# Nanobody substitutions at the helical face of a Paracoccus Hpt domain

The surface covered by this nanobody was a helical face of an Hpt domain-containing protein from Paracoccus, where hydrophobic side chains lay among acidic and basic ones. All structures and binding effects described here are computational predictions, and none was measured.

Target sequence: MIDWDRVAELRSDLGPEEFFPVIELFVDEVEAVALRLSRDDAARLERDLHILKGSAWNLGMRGFGDRCGEAEALAAQGAVDAIDLDALLQHYADSKAAFTRDIGRLMAGELPDHGWRDEG

Starting nanobody: EVQLVESGGGLVQPGGSLRLSCAASGRILLGATMGWFRQAPGKGRELVASIELLRKSTYYPDSVEGRFTISRDNAKRMVYLQMNSLRAEDTAVYYCAASHDDLGPDGDVYWGQGTQVTVSS

Residues are numbered sequentially along each chain, without an antibody numbering scheme. Every substitution was made in the binder, and each variant was built on and compared with the best design so far, called the current lead.

## CDR1 and the adjoining loops

The first variant combined I28L and L29F in CDR1. Binder Ile28 had only grazed target Glu29, while binder Leu29 packed against target Glu29, Val33 and Ile51. Predicted binding was essentially unchanged, and the starting design remained the current lead. Leu28 took over that packing, and Phe29 made a backbone hydrogen bond to target Glu29. One leucine had apparently replaced another on the same patch.

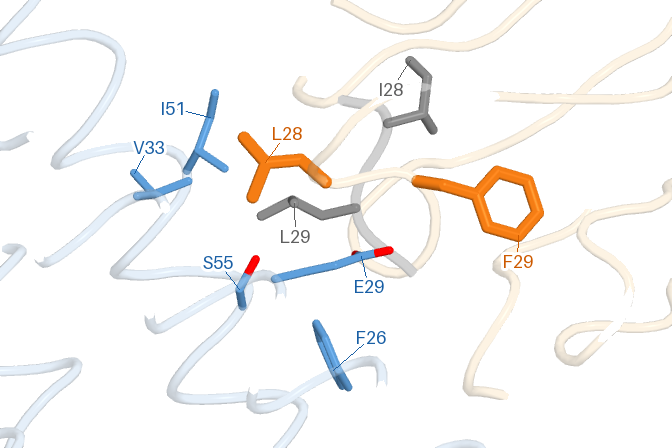
L29F and I28L near target Glu29, Val33 and Ile51, with old side chains in gray, new ones in orange and target residues in blue. These views use one predicted model apiece and draw its polar contacts as dashes; the description keeps to bonds found in a majority of the models.

L30Q and G31D in CDR1 were next joined with L54I in CDR2. Binder Leu30 had rested on target Leu25 and Phe26, with a backbone hydrogen bond to Glu29. Binder Gly31 brushed target Phe26 and Asn58, and binder Leu54 lay against target Leu10 and Phe26. The modelled interaction became weaker, and no reliable pose emerged. Polar and charged groups may have suited the surroundings of target Phe26 poorly.

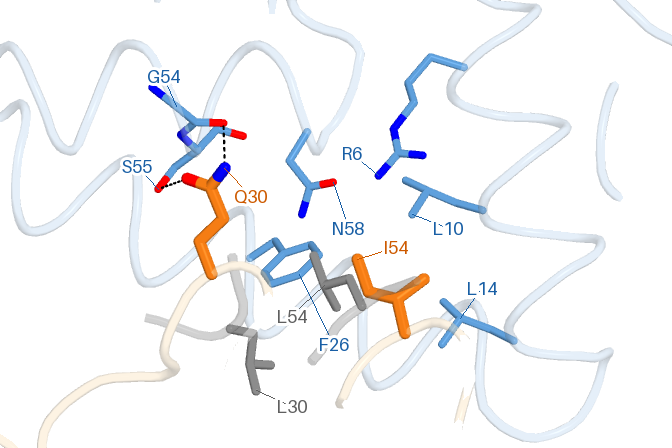
L30Q and L54I with target Leu10, Phe26 and Asn58.

Another variant paired I28L with L30I, swapping isomers at the binder's light contact with target Glu29 and its packing on Leu25 and Phe26. It was predicted to bind more weakly and could not be placed with confidence. Both positions stayed hydrophobic, so shape may have mattered, but there were no dependable contacts to explain the loss.

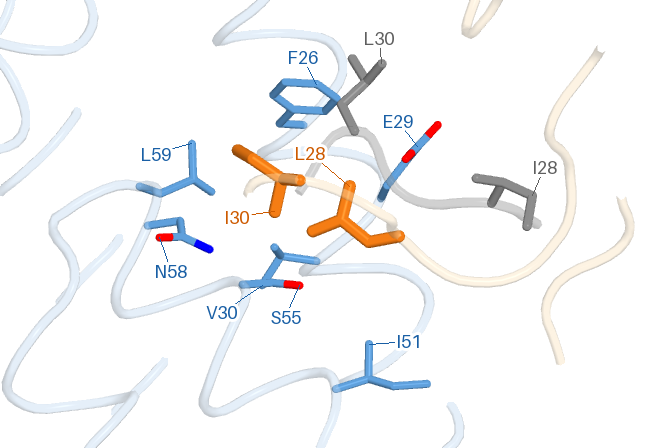
L30I and I28L with target Phe26, Glu29 and Ile51.

L54H and D101S altered the binder leucine on target Leu10 and Phe26, along with a CDR3 aspartate that packed against and hydrogen-bonded to target His50. Predicted binding weakened, leaving the pose uncertain. Histidine is more polar than leucine and serine is shorter than aspartate, so either contact could have suffered.

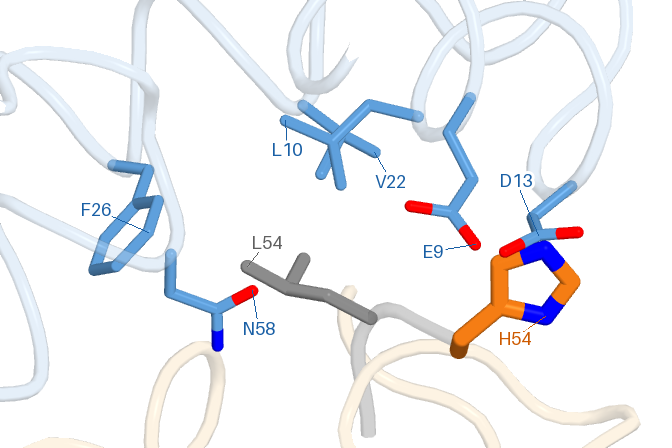
L54H near target Leu10 and Phe26, with the variant laid onto the earlier design's pose.

L30Q, K56R and D101E touched all three loops. Binder Leu30 had covered target Leu25 and Phe26, binder Lys56 had hydrogen-bonded to the backbone of target Asp13, and binder Asp101 had engaged target His50. This variant was expected to bind more weakly and lacked a trustworthy pose. Two substitutions conserved charge, making the polar glutamine a plausible cause, although longer side chains could also have misplaced hydrogen bonds.

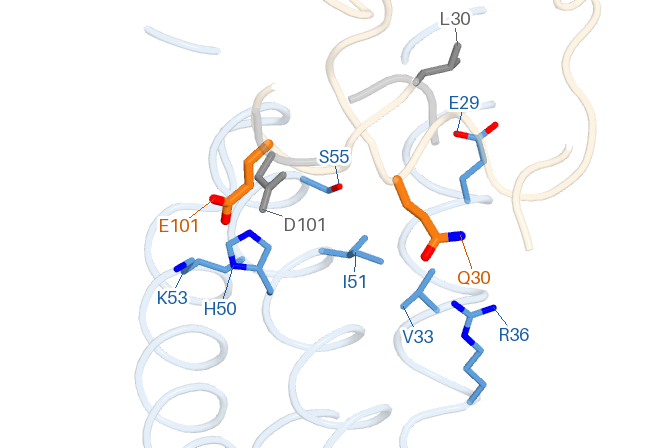
L30Q and D101E with target Glu29, His50 and Ile51, the variant overlaid on the earlier design's pose.

## The surface around target Val33 and Arg36

R27L was then combined with L29F. Binder Arg27 had sat close to the like charge of target Arg36, and binder Leu29 on target Glu29, Val33 and Ile51. The variant was predicted to bind more tightly and became the current lead. Leu27 made no steady contact, Phe29 formed a backbone hydrogen bond to target Glu29, and binder Ile28 gained packing on target Phe26, Glu29 and Val33. Relief of charge repulsion probably helped, though the loop's contacts also shifted.

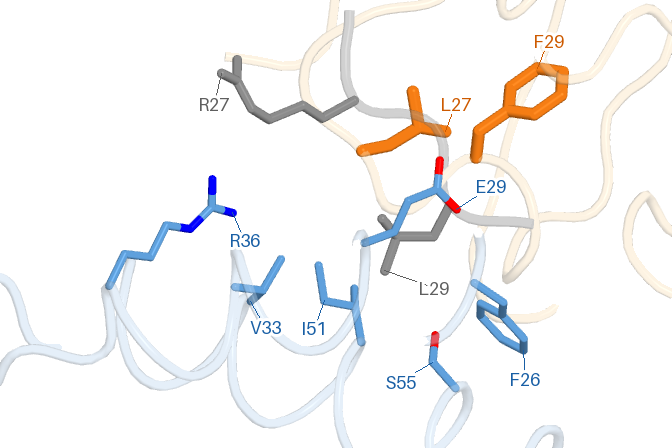
L29F and R27L with target Glu29, Val33 and Arg36.

On this background, I28L was paired with L53I in CDR2. Binder Ile28 now touched target Phe26, Glu29, Val33, Ile51 and Ser55, whereas binder Leu53 had no stable partner. The modelled interaction grew much stronger, and both substitutions were carried forward. Leu28 reached target Val30 and released Ser55, while Ile53 still made no steady contact. Binder Leu30 traded packing on target Val22 for Glu29, and binder Lys56 settled against target Glu18. Leucine may have seated this version of the loop better, but an indirect effect of Ile53 could not be excluded.

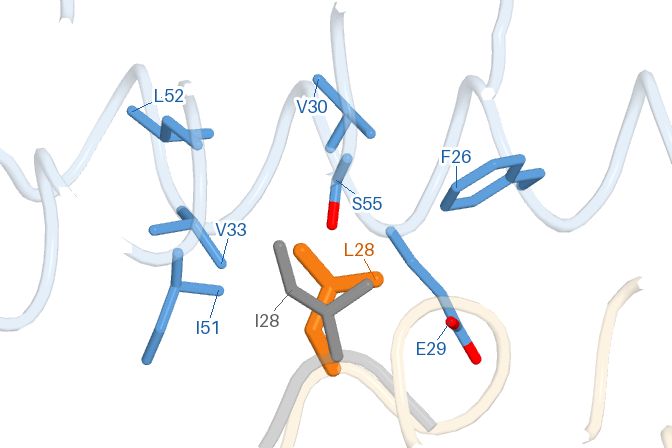
I28L among target Phe26, Glu29, Val30, Val33 and Ile51.

L28I reversed one of those substitutions, at the leucine lying between target Phe26, Val33 and Ile51, and came with V109L at a CDR3 position without steady contacts. Much weaker binding was predicted. Ile28 kept the leucine's partners and added target Ser55, and Leu109 remained uninvolved. However, binder Lys56 and framework Arg72 both lost salt bridges to target Glu18, suggesting that a change in seating had cost contacts elsewhere.

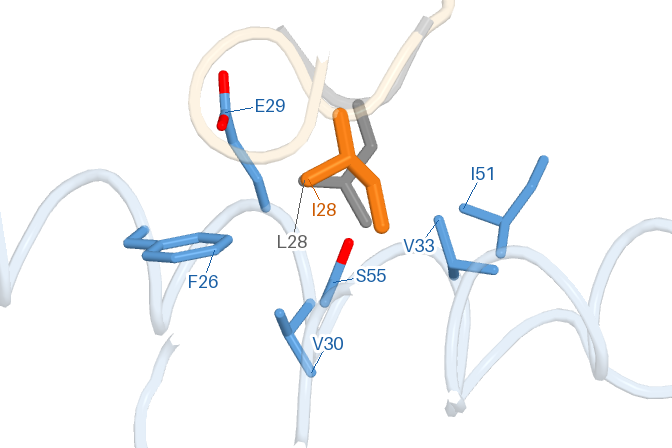
L28I with target Phe26, Val33, Ile51 and Ser55.

## The region around target Arg6 and Phe26

F29T and R55D replaced a binder phenylalanine whose backbone bonded to target Glu29 and a CDR2 arginine that formed a salt bridge with target Asp13 while lying near Arg6. The modelled interaction weakened sharply, with no convincing pose. Aspartate might have exchanged repulsion from target Arg6 for repulsion from Asp13, and threonine might have changed the shape of CDR1.

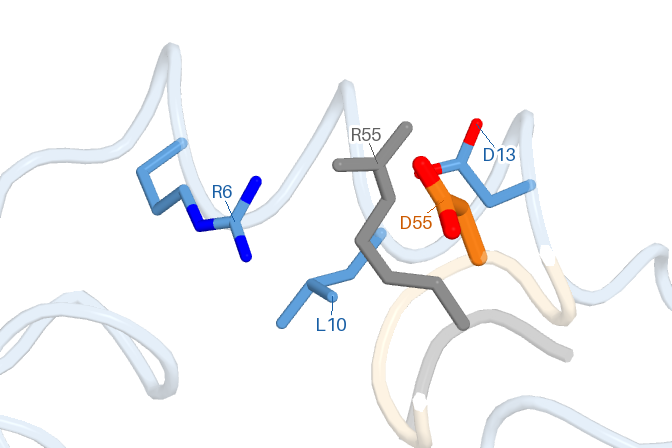
R55D near target Arg6, Leu10 and Asp13, with the variant placed on the earlier design's pose.

The next variant carried L28I, L30R and Y110D. Binder Leu28 and Leu30 had together covered the target surface from Leu25 and Phe26 to Ile51, while binder Tyr110 only skimmed target Arg47. It was predicted to bind far more weakly, and its placement was unresolved. Burying an arginine against hydrophobic residues was a likely penalty, though not separable from the other substitutions.

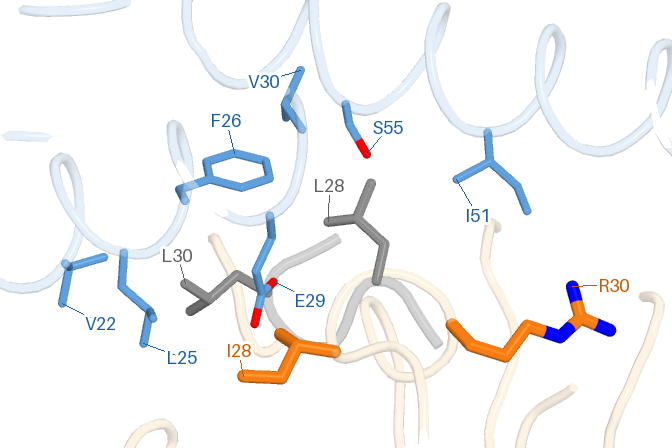
L28I and L30R with target Leu25, Phe26 and Ile51, the variant superimposed on the earlier design's pose.

L28V and L30F resized the same two binder leucines, while D101Q replaced the aspartate hydrogen-bonded to target His50. Here the modelled interaction got weaker. Val28 no longer reached target Val30 or Val33, and Gln101 packed on target His50 without the hydrogen bond. Phe30 added target Val22, but binder Lys56 lost its packing on target Glu18. The extra aromatic contact apparently did not offset these losses.

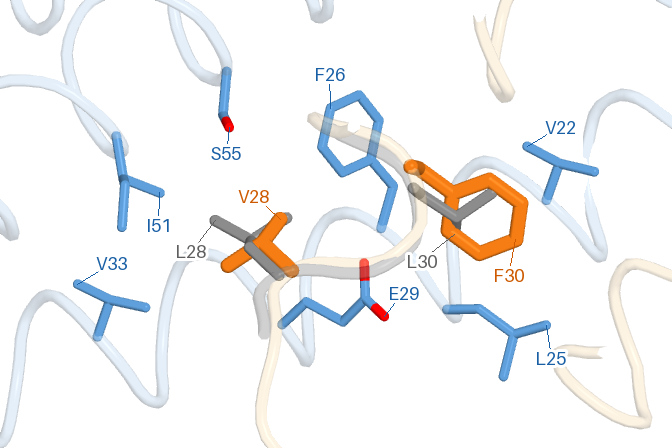
L28V and L30F with target Val22, Leu25, Phe26 and Val33.

## CDR3 beside target Ile51

H100L and D108S changed a binder histidine that packed on target Ile51 and an aspartate at the fringe of target Arg47. Predicted binding fell steeply. Leu100 still touched target Ile51, but Ser108 had no steady partner. Packing was also lost between binder Leu28 and target Val33, binder Lys56 and target Glu18, and binder Asp101 and target His50. The original residues may have helped position the binder as a whole.

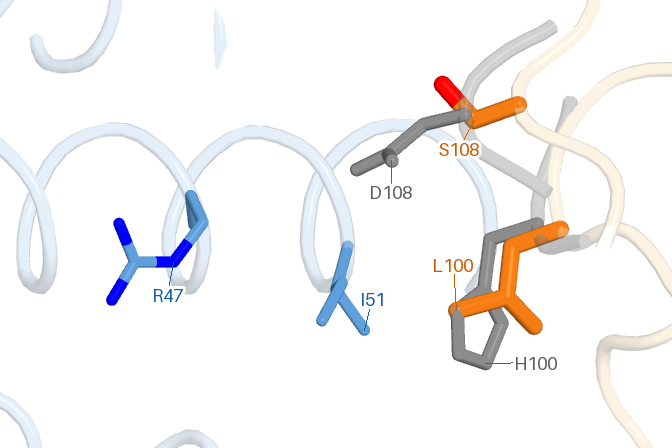
H100L and D108S with target Arg47 and Ile51.

## CDR1 and CDR2 along the target helices

L30I, A32M and R55Q were introduced together. Binder Leu30 had packed on target Leu25, Phe26 and Glu29, binder Ala32 had no steady contact, and binder Arg55 lay between target Arg6 and Asp13. Tighter binding was predicted, making this the current lead. Ile30 preserved the leucine's contacts, Met32 made no steady ones, and Gln55 hydrogen-bonded to target Arg6 while packing on Asp13.

Binder Leu27 also gained target Ala32 and Val33, and binder Glu1 formed a salt bridge with target Arg36, although binder Leu28 lost target Phe26, Val30 and Val33. A neutral amide plausibly suited a site flanked by opposite charges, but no substitution could be credited alone. Ile30 was tolerated here despite its presence in an earlier variant with weaker predicted binding.

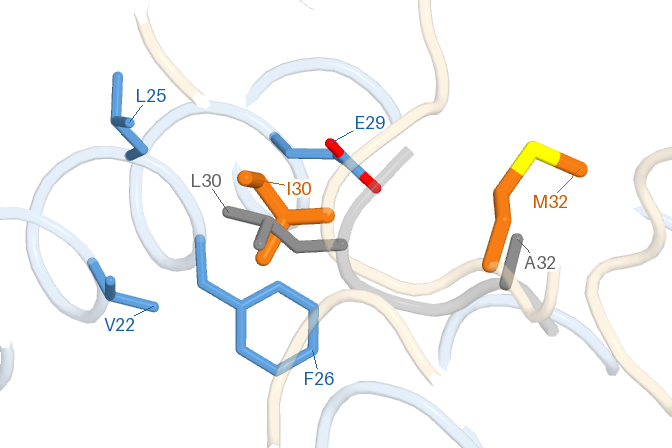
L30I and A32M with target Leu25, Phe26 and Glu29.

F29L, I30T and G31P altered consecutive binder residues whose backbones all hydrogen-bonded to target Glu29, with Ile30 also packing on Leu25 and Phe26. The modelled interaction became far weaker, and no pose could be trusted. Proline lacks a backbone amide hydrogen and restricts loop shape, while threonine offers less hydrophobic surface. Either could have disrupted this segment.

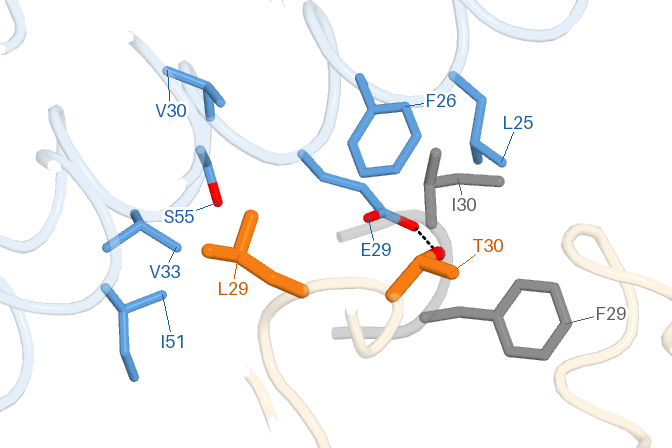
I30T and F29L with target Leu25, Phe26 and Glu29.

L27R was tested with G31A. Binder Leu27 had rested on target Ala32, Val33 and Arg36, and binder Gly31 had bonded through its backbone to target Glu29. This variant was predicted to bind much more weakly. Arg27 again faced the positive charge of target Arg36, while Ala31 kept the hydrogen bond and touched target Phe26. Despite gains that included a salt bridge from binder Arg77 to target Glu29, both salt bridges to target Glu18 and the hydrogen bond to target Arg6 disappeared. Repulsion or the added methyl group may have displaced the binder.

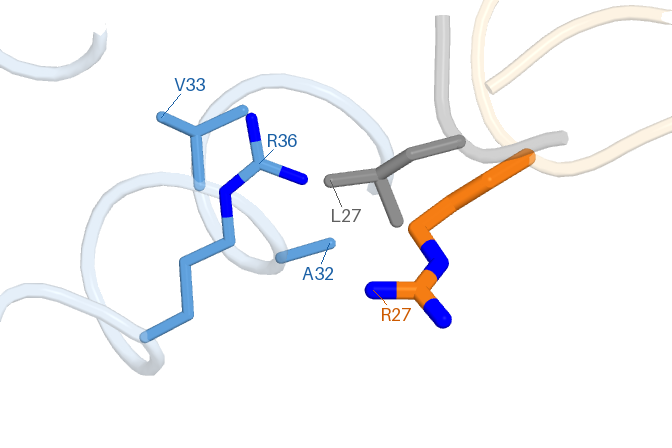
L27R beside target Ala32, Val33 and Arg36.

F29Y, I30W and L54Y enlarged three binder side chains. Phe29 had bonded through its backbone to target Glu29, Ile30 had packed on target Leu25, Phe26 and Glu29, and Leu54 on target Leu10, Phe26 and Asn58. A large loss of binding was predicted, without a credible pose. Bulky rings on both sides of target Phe26 may have crowded the site.

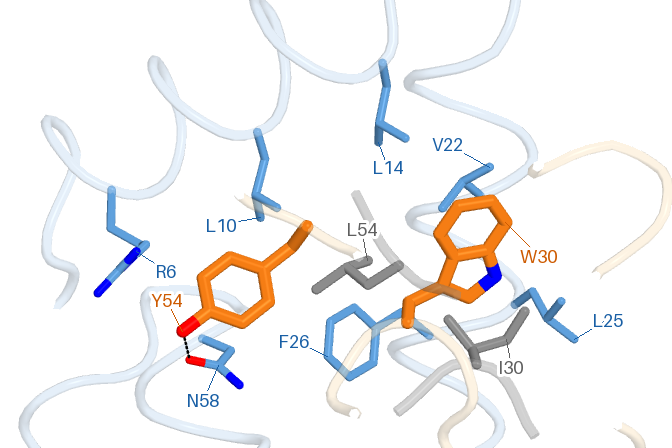
I30W and L54Y with target Leu10, Leu25, Phe26 and Asn58.

## CDR3 near target Gly54 and Ser55

H100W and D108W placed tryptophans in CDR3. In the current lead, binder His100 packed on target Ile51 and Gly54 and hydrogen-bonded to Ser55, while binder Asp108 had no steady contact. The modelled interaction weakened. Trp100 retained only target Ile51, and Trp108 found no stable partner. The smaller, polar histidine ring seemed the better fit.

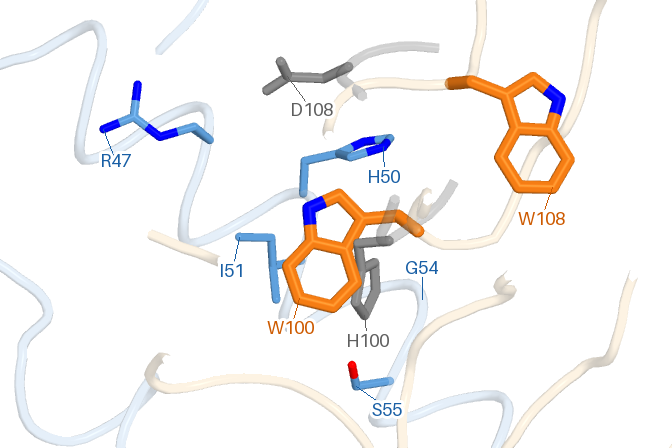
H100W and D108W with target His50, Ile51, Gly54 and Ser55.

## The complex and its requirements

The best design overall arose from the L30I, A32M and R55Q variant and also carried R27L, I28L, L29F and L53I. It was predicted to bind far more tightly than the starting nanobody, with a confidently modelled interface.

Final nanobody: EVQLVESGGGLVQPGGSLRLSCAASGLLFIGMTMGWFRQAPGKGRELVASIEILQKSTYYPDSVEGRFTISRDNAKRMVYLQMNSLRAEDTAVYYCAASHDDLGPDGDVYWGQGTQVTVSS

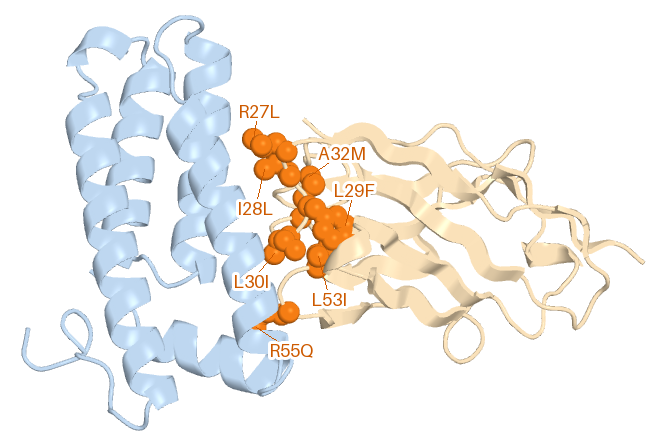
The whole final complex, with the target in pale blue, the binder in pale orange and side chains that differ from the start as orange spheres.

The predictions favored an aliphatic CDR1 surface: binder Leu27 on target Ala32, Val33 and Arg36, binder Leu28 on target Glu29 and Ile51, and isoleucine or leucine at binder position 30 on target Leu25 and Phe26. The backbone of binder Phe29, Ile30 and Gly31 engaged target Glu29, and binder Leu54 extended the hydrophobic cover to target Leu10.

Around this core, the models favored neutral binder Gln55 between target Arg6 and Asp13, and positive binder Lys56 and Arg72 at target Glu18. In CDR3, they favored keeping His100 against target Ile51 and Ser55, and Asp101 against target His50.

Features to avoid were a positive charge facing target Arg36, an acid beside target Asp13, polar or bulky replacements around target Phe26, proline at binder position 31, and changes that broke the salt bridges to target Glu18. Because substitutions were always tested in groups, these preferences remain inferences that depended on the surrounding sequence.